# Fitting an antibody to a cyanobacterial DUF1830 protein

How does an antibody grip a surface where greasy side chains, charged groups and strand backbone lie side by side? It has to cover the hydrophobic patches while leaving no buried polar group without a partner. That is the problem posed by this site on a DUF1830 domain-containing protein from Cyanobacteriota. All structures and outcomes here are computed predictions, plausible but untested by experiment.

Target sequence: MTSILCYYSNQSRLIQQIRLQTNPHSSLDRIVFPGEKFIFEALPEGLLEIYTYTATGLQLLQTIACEQLQVLQRYSAELET

Starting antibody Fv: VH: QITLKESGPTLVKPTQTLTLTCSFSGFSLSTGYYGVGWIRQPPGKALEWLALIYHNDGTQHTTSLKTRLTISKDTSKNQVVLTMTNMDPVDTATYYCARKIIDSRNSGFVMDIWGQGTTVTVSS VL: ELVLTQPPSVSAAPGQKVTISCSGSSSNIGIFNVSWYQQLPGTAPKLLIYDNNKRPSGIPDRFSGSKSGTSATLGITGLQTGDEADYYCGTLDEDEAASVFGGGTELTVL

Predicted complex (target, then binder):
């Protein structure tokens, strides 16, 4: 199993909280403001949970397999400059 | 080959708790590629999404019914269970379970295989 | 009061074209991909279009989808009497923090 480089961007108007849903001791839990970008490493089968805040509290909006967030090779080369 | 089937009572009295089971075959919740969700449709009315569960126990509930809904799974039995408390005649509907495809980067909401539905009447 | 608005009904003759609109907002269709479902009379819904414009295996290419801004459109060409059904759009809404359906559109083939 090889980690992949992932990219997430909060494209919404709302503050989001992202959580990486795996069972390794390497967990991710952080707030992402509108327009903010975040790059992280994960196993391809890792599940990134996207939460939004509502009147009733924090709610799960999406669950995305990290392989769907993998940085494309061309884009990755540009980031490494 | 992929099937989902709803089971549970067809008649429930007001205030009682409804428990529905979705039994499925041809896929598993042991991987992260699928979820199972519940949708209802009152007679002659639109579809209403209710709840969803993934293999990692991540859940989503419609906000207006969140305090009345519980969704759980038994991966070894290929079953997902929906419980809805304090039933009212307005909850009379056909209840469907369906398979959710895991979200992608711009994913919306994709339910690719549906059960045939079970009709639940709430009446005294 | 529905987050996604569809016309209640549309009609057209066999062989004609019809379009069904789904109007949303920047909190849903403006961000997220749209799916479409066909519900034939007395049956469960069936996935017709996903990711705005993609067809699952077995769906003929006379069904098409598109999205522009905060609206989505289902197109049906070569209309057949077997296409008489209710059609629903669906997507995520970030303000509701949930999946949502449109109100549905009844297609009649006259």

Numbering runs sequentially along each chain rather than following an antibody scheme. Binder residues are marked VH or VL, and unmarked residues belong to the target. Each variant is made from and compared with the working design, the best one so far.

## VH D103→M and VL D95→Q

What happens when these aspartates in CDR-H3 and CDR-L3 become neutral? The variant ranks worse. Originally, VH D103 lies against Q62 and T63 and hydrogen bonds to the T63 backbone, while VL D95 forms a salt bridge with R13. The variant cannot be placed reliably, and neither change can be blamed alone.

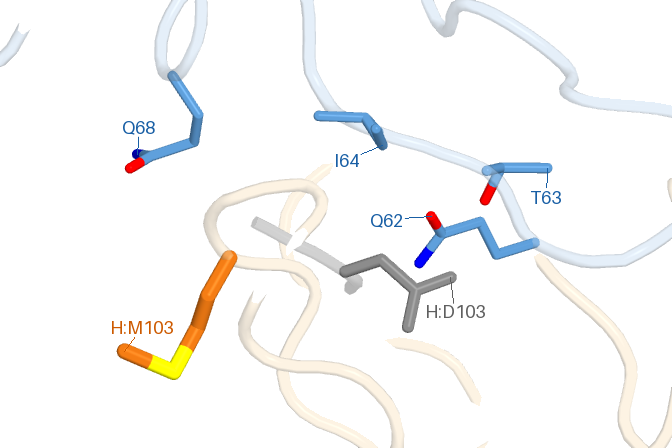
VH D103→M, with the old side chain gray, the new one orange, and target Q62, T63, I64 and Q68 blue. Each close-up shows one of several predicted models, with close polar atoms joined by dashes; the text goes by what most predictions agree on, which may be fewer bonds.

## VH R105→N

How does asparagine fare at this CDR-H3 position? It is expected to hurt greatly. The arginine touches L69 and hydrogen bonds to the Y7 backbone. With asparagine no dependable binding arrangement emerges, leaving the cause unclear.

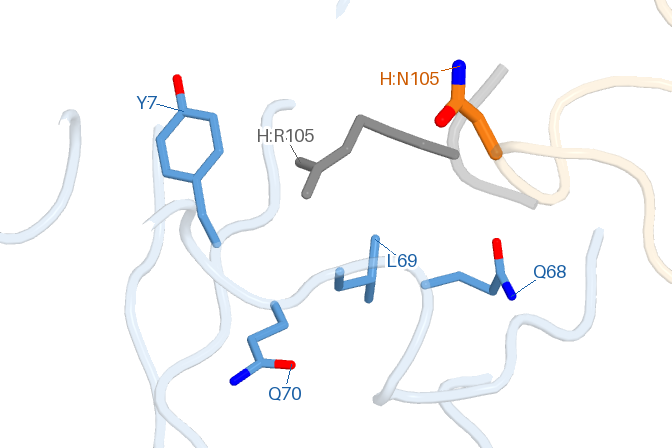
VH R105→N, overlaid on the earlier pose, near target Y7, Q68, L69 and Q70.

## VH D103→G

What if VH 103 has no side chain? This is predicted to boost binding, and it becomes the working design. Glycine gives up the hydrogen bonds to T63 and only grazes the target. Meanwhile VH Y33 gains hydrogen bonds to E67 and the P44 backbone, VH R105 shifts from L69 to I64, and VH S107 loses its bond to Q62. A small, flexible residue may let the loops settle more favorably.

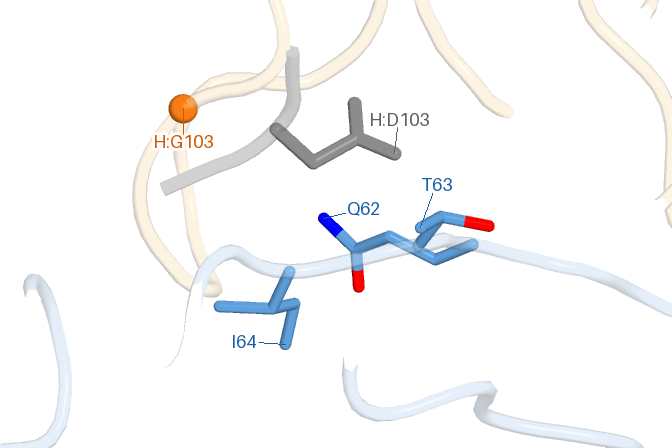
VH D103→G beside target Q62, T63 and I64.

## VH G103→L and VL D95→T

What does leucine do there, paired with threonine in CDR-L3? The result is expected to be a weaker binder. Leucine reaches A77 and bonds through its backbone to Q68, but VH I102 leaves L47 and T63, and VH Y33 loses its bond to P44. VL 95 only brushes L14 and T54 either way. Bulk at VH 103 may displace its neighbor, though the changes are not tested separately.

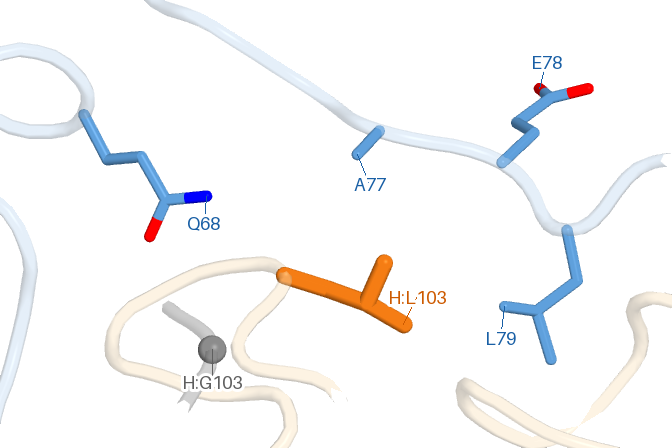
VH G103→L with target Q68, A77, E78 and L79.

## VH Y54→M

How does methionine compare with tyrosine in CDR-H2? It ranks worse. The tyrosine rests on L60 and T63, which methionine hardly reaches. VH Y33 also loses its hold on P44 and A65 and its bond to E67, despite gaining one to the E45 backbone. A broad ring probably covers this patch better than a flexible chain.

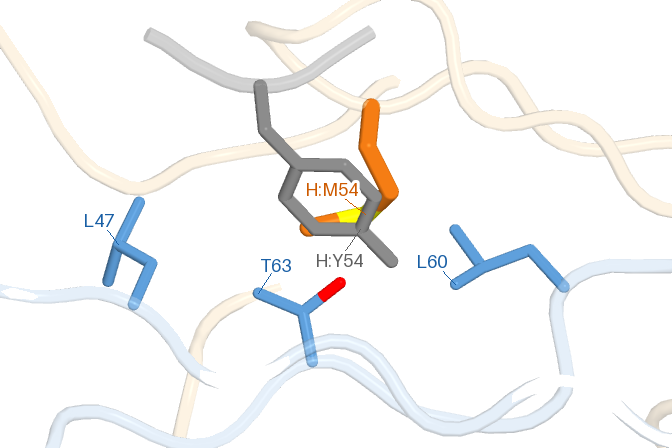
VH Y54→M near target L47, L60 and T63.

## VL E96→S and VL A97→Y

What follows from serine and tyrosine side by side in CDR-L3? Together they are predicted to diminish binding. VL 96 loses a faint contact with T54, and the tyrosine lies against T52 and T54, whereas alanine meets Q59. VH G103 gains a backbone bond to A65, but VL E94 leaves L14 and VH R105 leaves Q11, losses that may outweigh the gains.

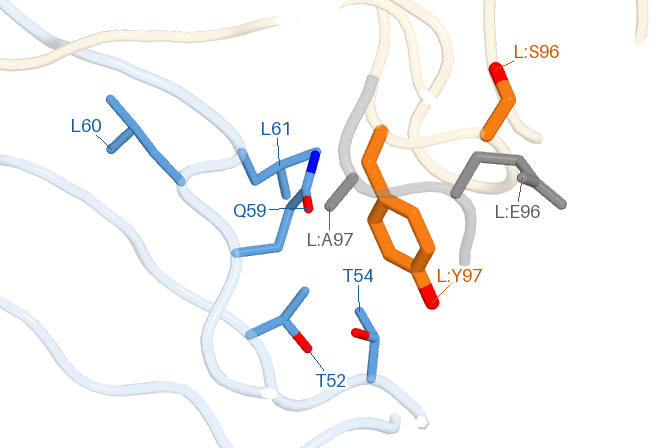
VL E96→S and VL A97→Y with target T52, T54 and Q59 to L61.

## VL E94→N

How does a shorter, neutral side chain do at VL 94? The variant ranks far worse. This CDR-L3 glutamate hydrogen bonds to S12 while lying against L14 and L61, and the asparagine version has no trustworthy placement. Glutamate's reach, its charge or both may matter.

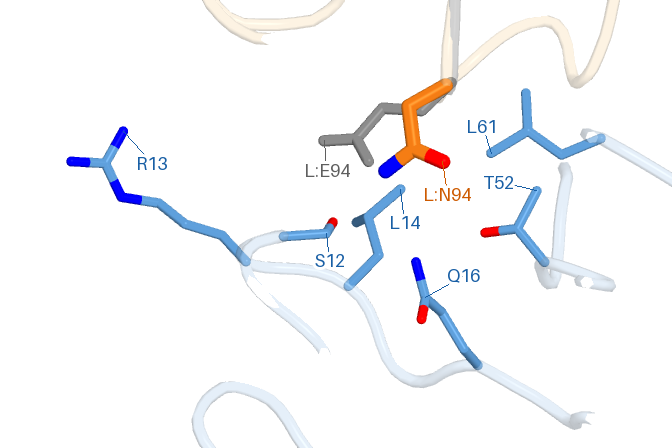
VL E94→N, overlaid on the earlier pose, near target S12, R13, L14 and L61.

## VH Y33→W and VH S104→G

What about a larger ring in CDR-H1 and another glycine in CDR-H3? The pair is expected to help, and both changes are carried forward. Tryptophan drops tyrosine's bond to the P44 backbone but keeps the one to E67, and it covers P44 and L47 as well as E45, A65 and E67. Where serine makes only glancing contact, VH G104 bonds through its backbone to Q62, and VH G103 now pairs with the A65 backbone. Wider coverage and a closer backbone fit could both contribute.

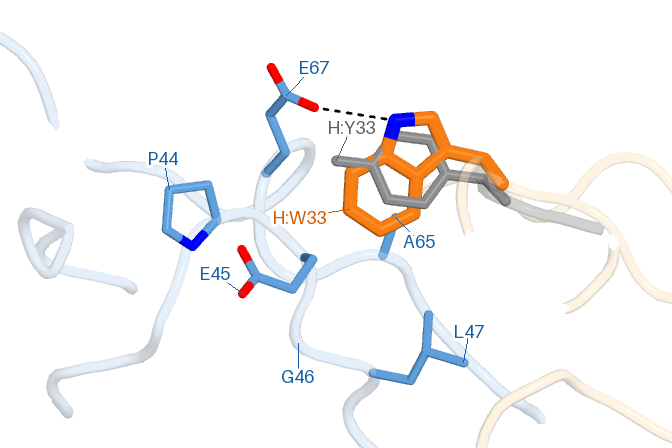
VH Y33→W among target P44, E45, L47, A65 and E67.

## VL F32→L

What does trading phenylalanine for leucine do in CDR-L1? It is expected to hurt. Phenylalanine only skims L61 and Q62, and leucine skims Q62 alone. The cost may be indirect: the bonds from VH W33 to E67 and VH G104 to Q62 disappear, although VL D95 gains a salt bridge with R13.

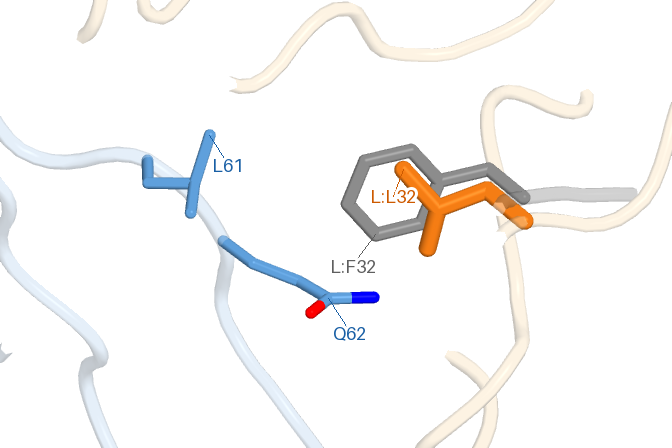
VL F32→L beside target L61 and Q62.

## VH G103→Y and VH R105→S

How does CDR-H3 respond to tyrosine and serine together? A far weaker binder is expected. In the working design, the backbones of VH G103 and VH R105 bond to A65 and Q62 respectively, and the arginine touches Y8. The variant finds no convincing fit. Crowding by tyrosine is plausible, but this pair cannot establish it.

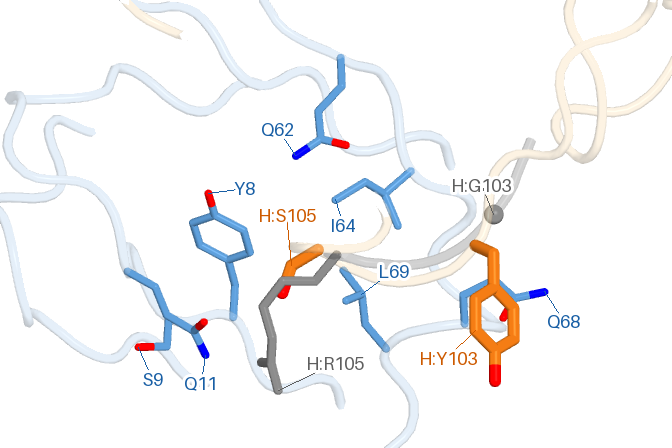
VH G103→Y and VH R105→S near target Y8, Q62, I64 and Q68.

## VH G104→I and VL A97→I

What if these small residues both become isoleucine? The variant ranks far worse. Beforehand, VH G104 bonds to Q62 and VL A97 sits against Q59; afterward, the complex is too uncertain to read. A branched side chain may be hard to accommodate at either position.

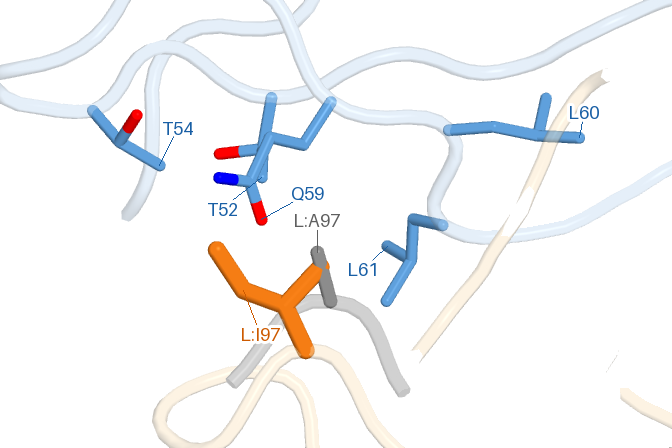
VL A97→I with target T52, T54 and Q59 to L61.

## VH H55→V and VH G58→A

How do valine and alanine fare in CDR-H2? The variant ranks better and becomes the working design. Valine keeps histidine's contact with L47, while alanine settles against E49, which glycine scarcely meets. VH W33 loses its hydrogen bond to E67. Snugger packing may explain the gain, but the credit belongs to the pair.

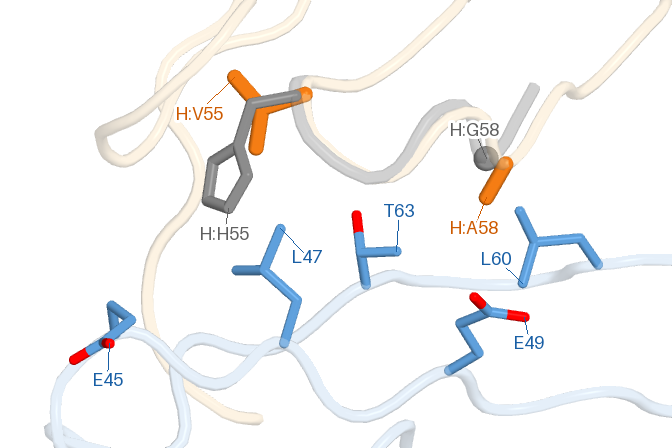
VH H55→V and VH G58→A near target L47, E49 and L60.

## VH G103→E and VL F32→G

What comes of glutamate in CDR-H3 with glycine in CDR-L1? They are predicted to diminish binding sharply. Neither new residue keeps a lasting contact, so the backbone pairing with A65 goes, as does the light touch on L61 and Q62. VH I102 also leaves A65, and VH R105 lets go of Q62 and I64. CDR-H3 appears to peel away from the strand.

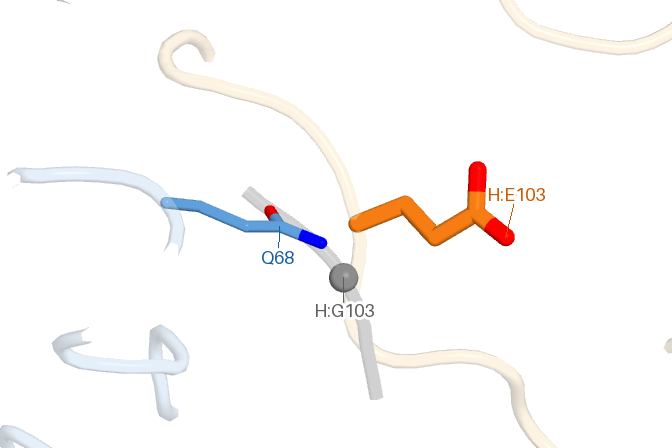
VH G103→E near target Q68.

## VH Y54→H and VH Q60→L

What is the effect of histidine and leucine in CDR-H2? This variant ranks worse. Histidine keeps T63 but loses L60. Leucine touches L60 and L61, yet its side chain cannot hydrogen bond to their backbone as glutamine's does. VH V55 also leaves L47, and a salt bridge gained between VL D95 and R13 apparently fails to compensate.

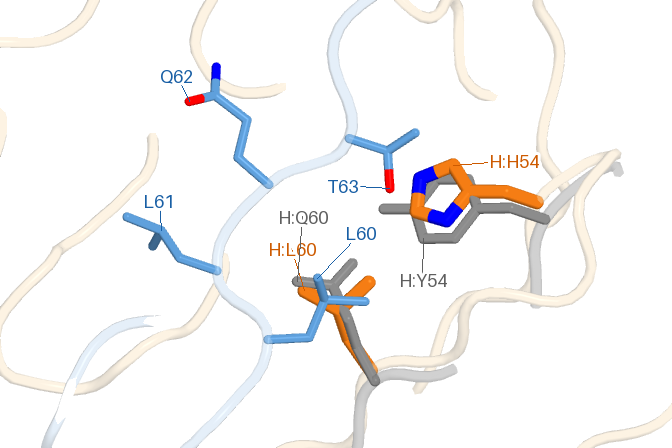
VH Y54→H and VH Q60→L along target L60 to T63.

## VH I102→M and VL E94→Q

How do conservative changes in CDR-H3 and CDR-L3 combine? They are expected to hurt badly. VH I102 nestles among L47, I64 and A65, and VL E94 joins S12, L14 and L61, but the variant has no reliable position on the target. Losing isoleucine's branched shape or glutamate's charge could be responsible.

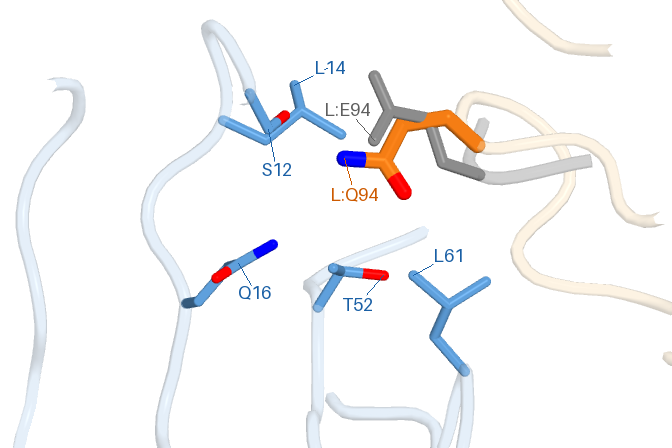
VL E94→Q, overlaid on the earlier pose, near target S12, L14 and L61.

## VH R105→S

What does serine at VH 105 do alone? It ranks about the same, and the working design keeps arginine. Serine loses I64 but preserves the Y8 contact and the backbone bond to Q62, while VL I31 and VL E94 gain packing against S12. Arginine thus seems dispensable here, which casts suspicion on tyrosine in the earlier pairing. The contacts do not explain why asparagine fares so poorly in the starting design.

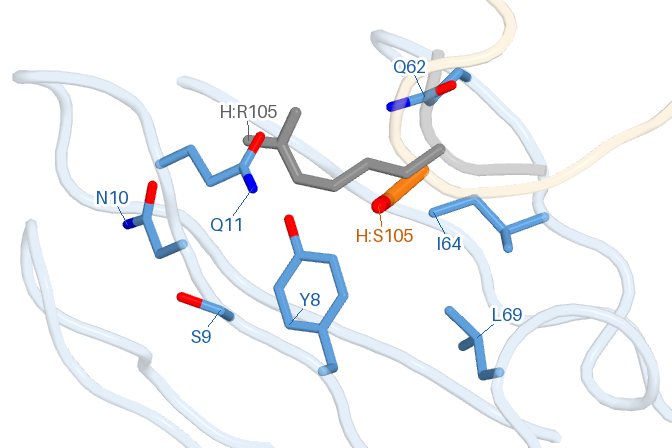
VH R105→S near target Y8, Q62 and I64.

## VH Q60→I and VH S107→D

What happens with isoleucine in CDR-H2 and aspartate in CDR-H3? The variant is expected to be a much weaker binder. Isoleucine still touches L60 but forfeits the bonds to the L60 and L61 backbone. VH 107, previously without lasting contact, gains a backbone bond to Q62 as VH R105 loses its own, and VH V55 leaves L47. Unpartnered target backbone may account for part of the cost.

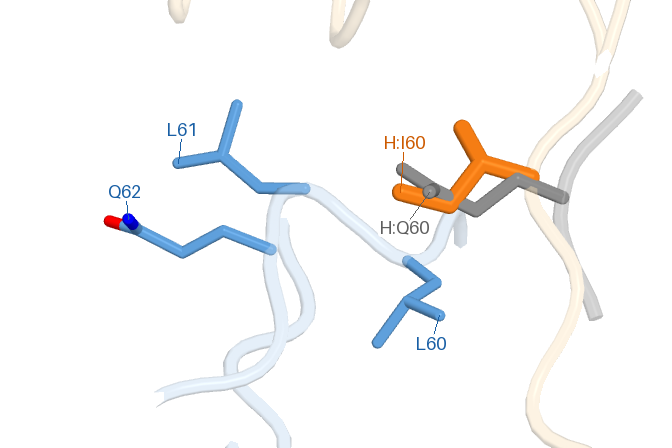
VH Q60→I beside target L60, L61 and Q62.

## The resulting design

Which design ranks best overall? It carries VH Y33→W, H55→V, G58→A, D103→G and S104→G, with VL unchanged. It ranks far better than the start, and its predicted interface is moderately confident.

Final sequence: VH: QITLKESGPTLVKPTQTLTLTCSFSGFSLSTGWYGVGWIRQPPGKALEWLALIYVNDATQHTTSLKTRLTISKDTSKNQVVLTMTNMDPVDTATYYCARKIIGGRNSGFVMDIWGQGTTVTVSS VL: ELVLTQPPSVSAAPGQKVTISCSGSSSNIGIFNVSWYQQLPGTAPKLLIYDNNKRPSGIPDRFSGSKSGTSATLGITGLQTGDEADYYCGTLDEDEAASVFGGGTELTVL

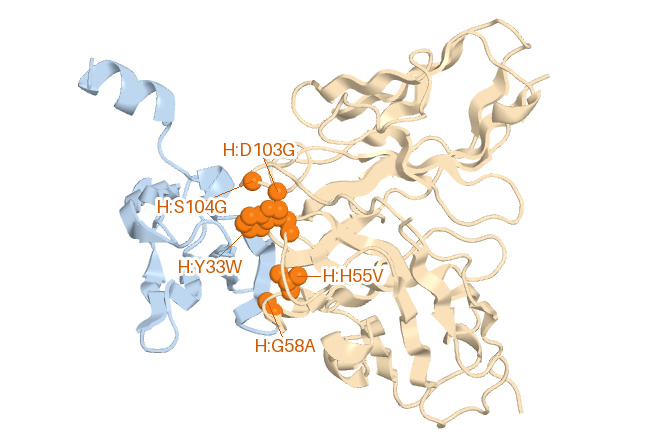
The final complex, with the target pale blue, the binder pale orange and side chains that differ from the start as orange spheres.

## What does this target want from a binder?

The predictions favor hydrophobic cover around L47, A65 and the neighboring strand: tryptophan at VH 33, tyrosine at VH 54 and isoleucine at VH 102, with compact valine and alanine at VH 55 and VH 58. They also favor a CDR-H3 whose backbone bonds to A65 and Q62, with glycine at VH 103 and, less certainly, VH 104. VH 105 accepts arginine or serine.

The favored polar partners are VH Q60 for the L60 and L61 backbone and VL E94 for S12. VH N56 and VH K66 bond to E49 and Q59 respectively, though no variant tests them.

Single changes argue against methionine at VH 54, leucine at VL 32, and asparagine at VH 105 or VL 94. Paired changes, which are less conclusive, argue against bulk at VH 103, VH 104 or VL 97, and against a purely hydrophobic side chain at VH 60.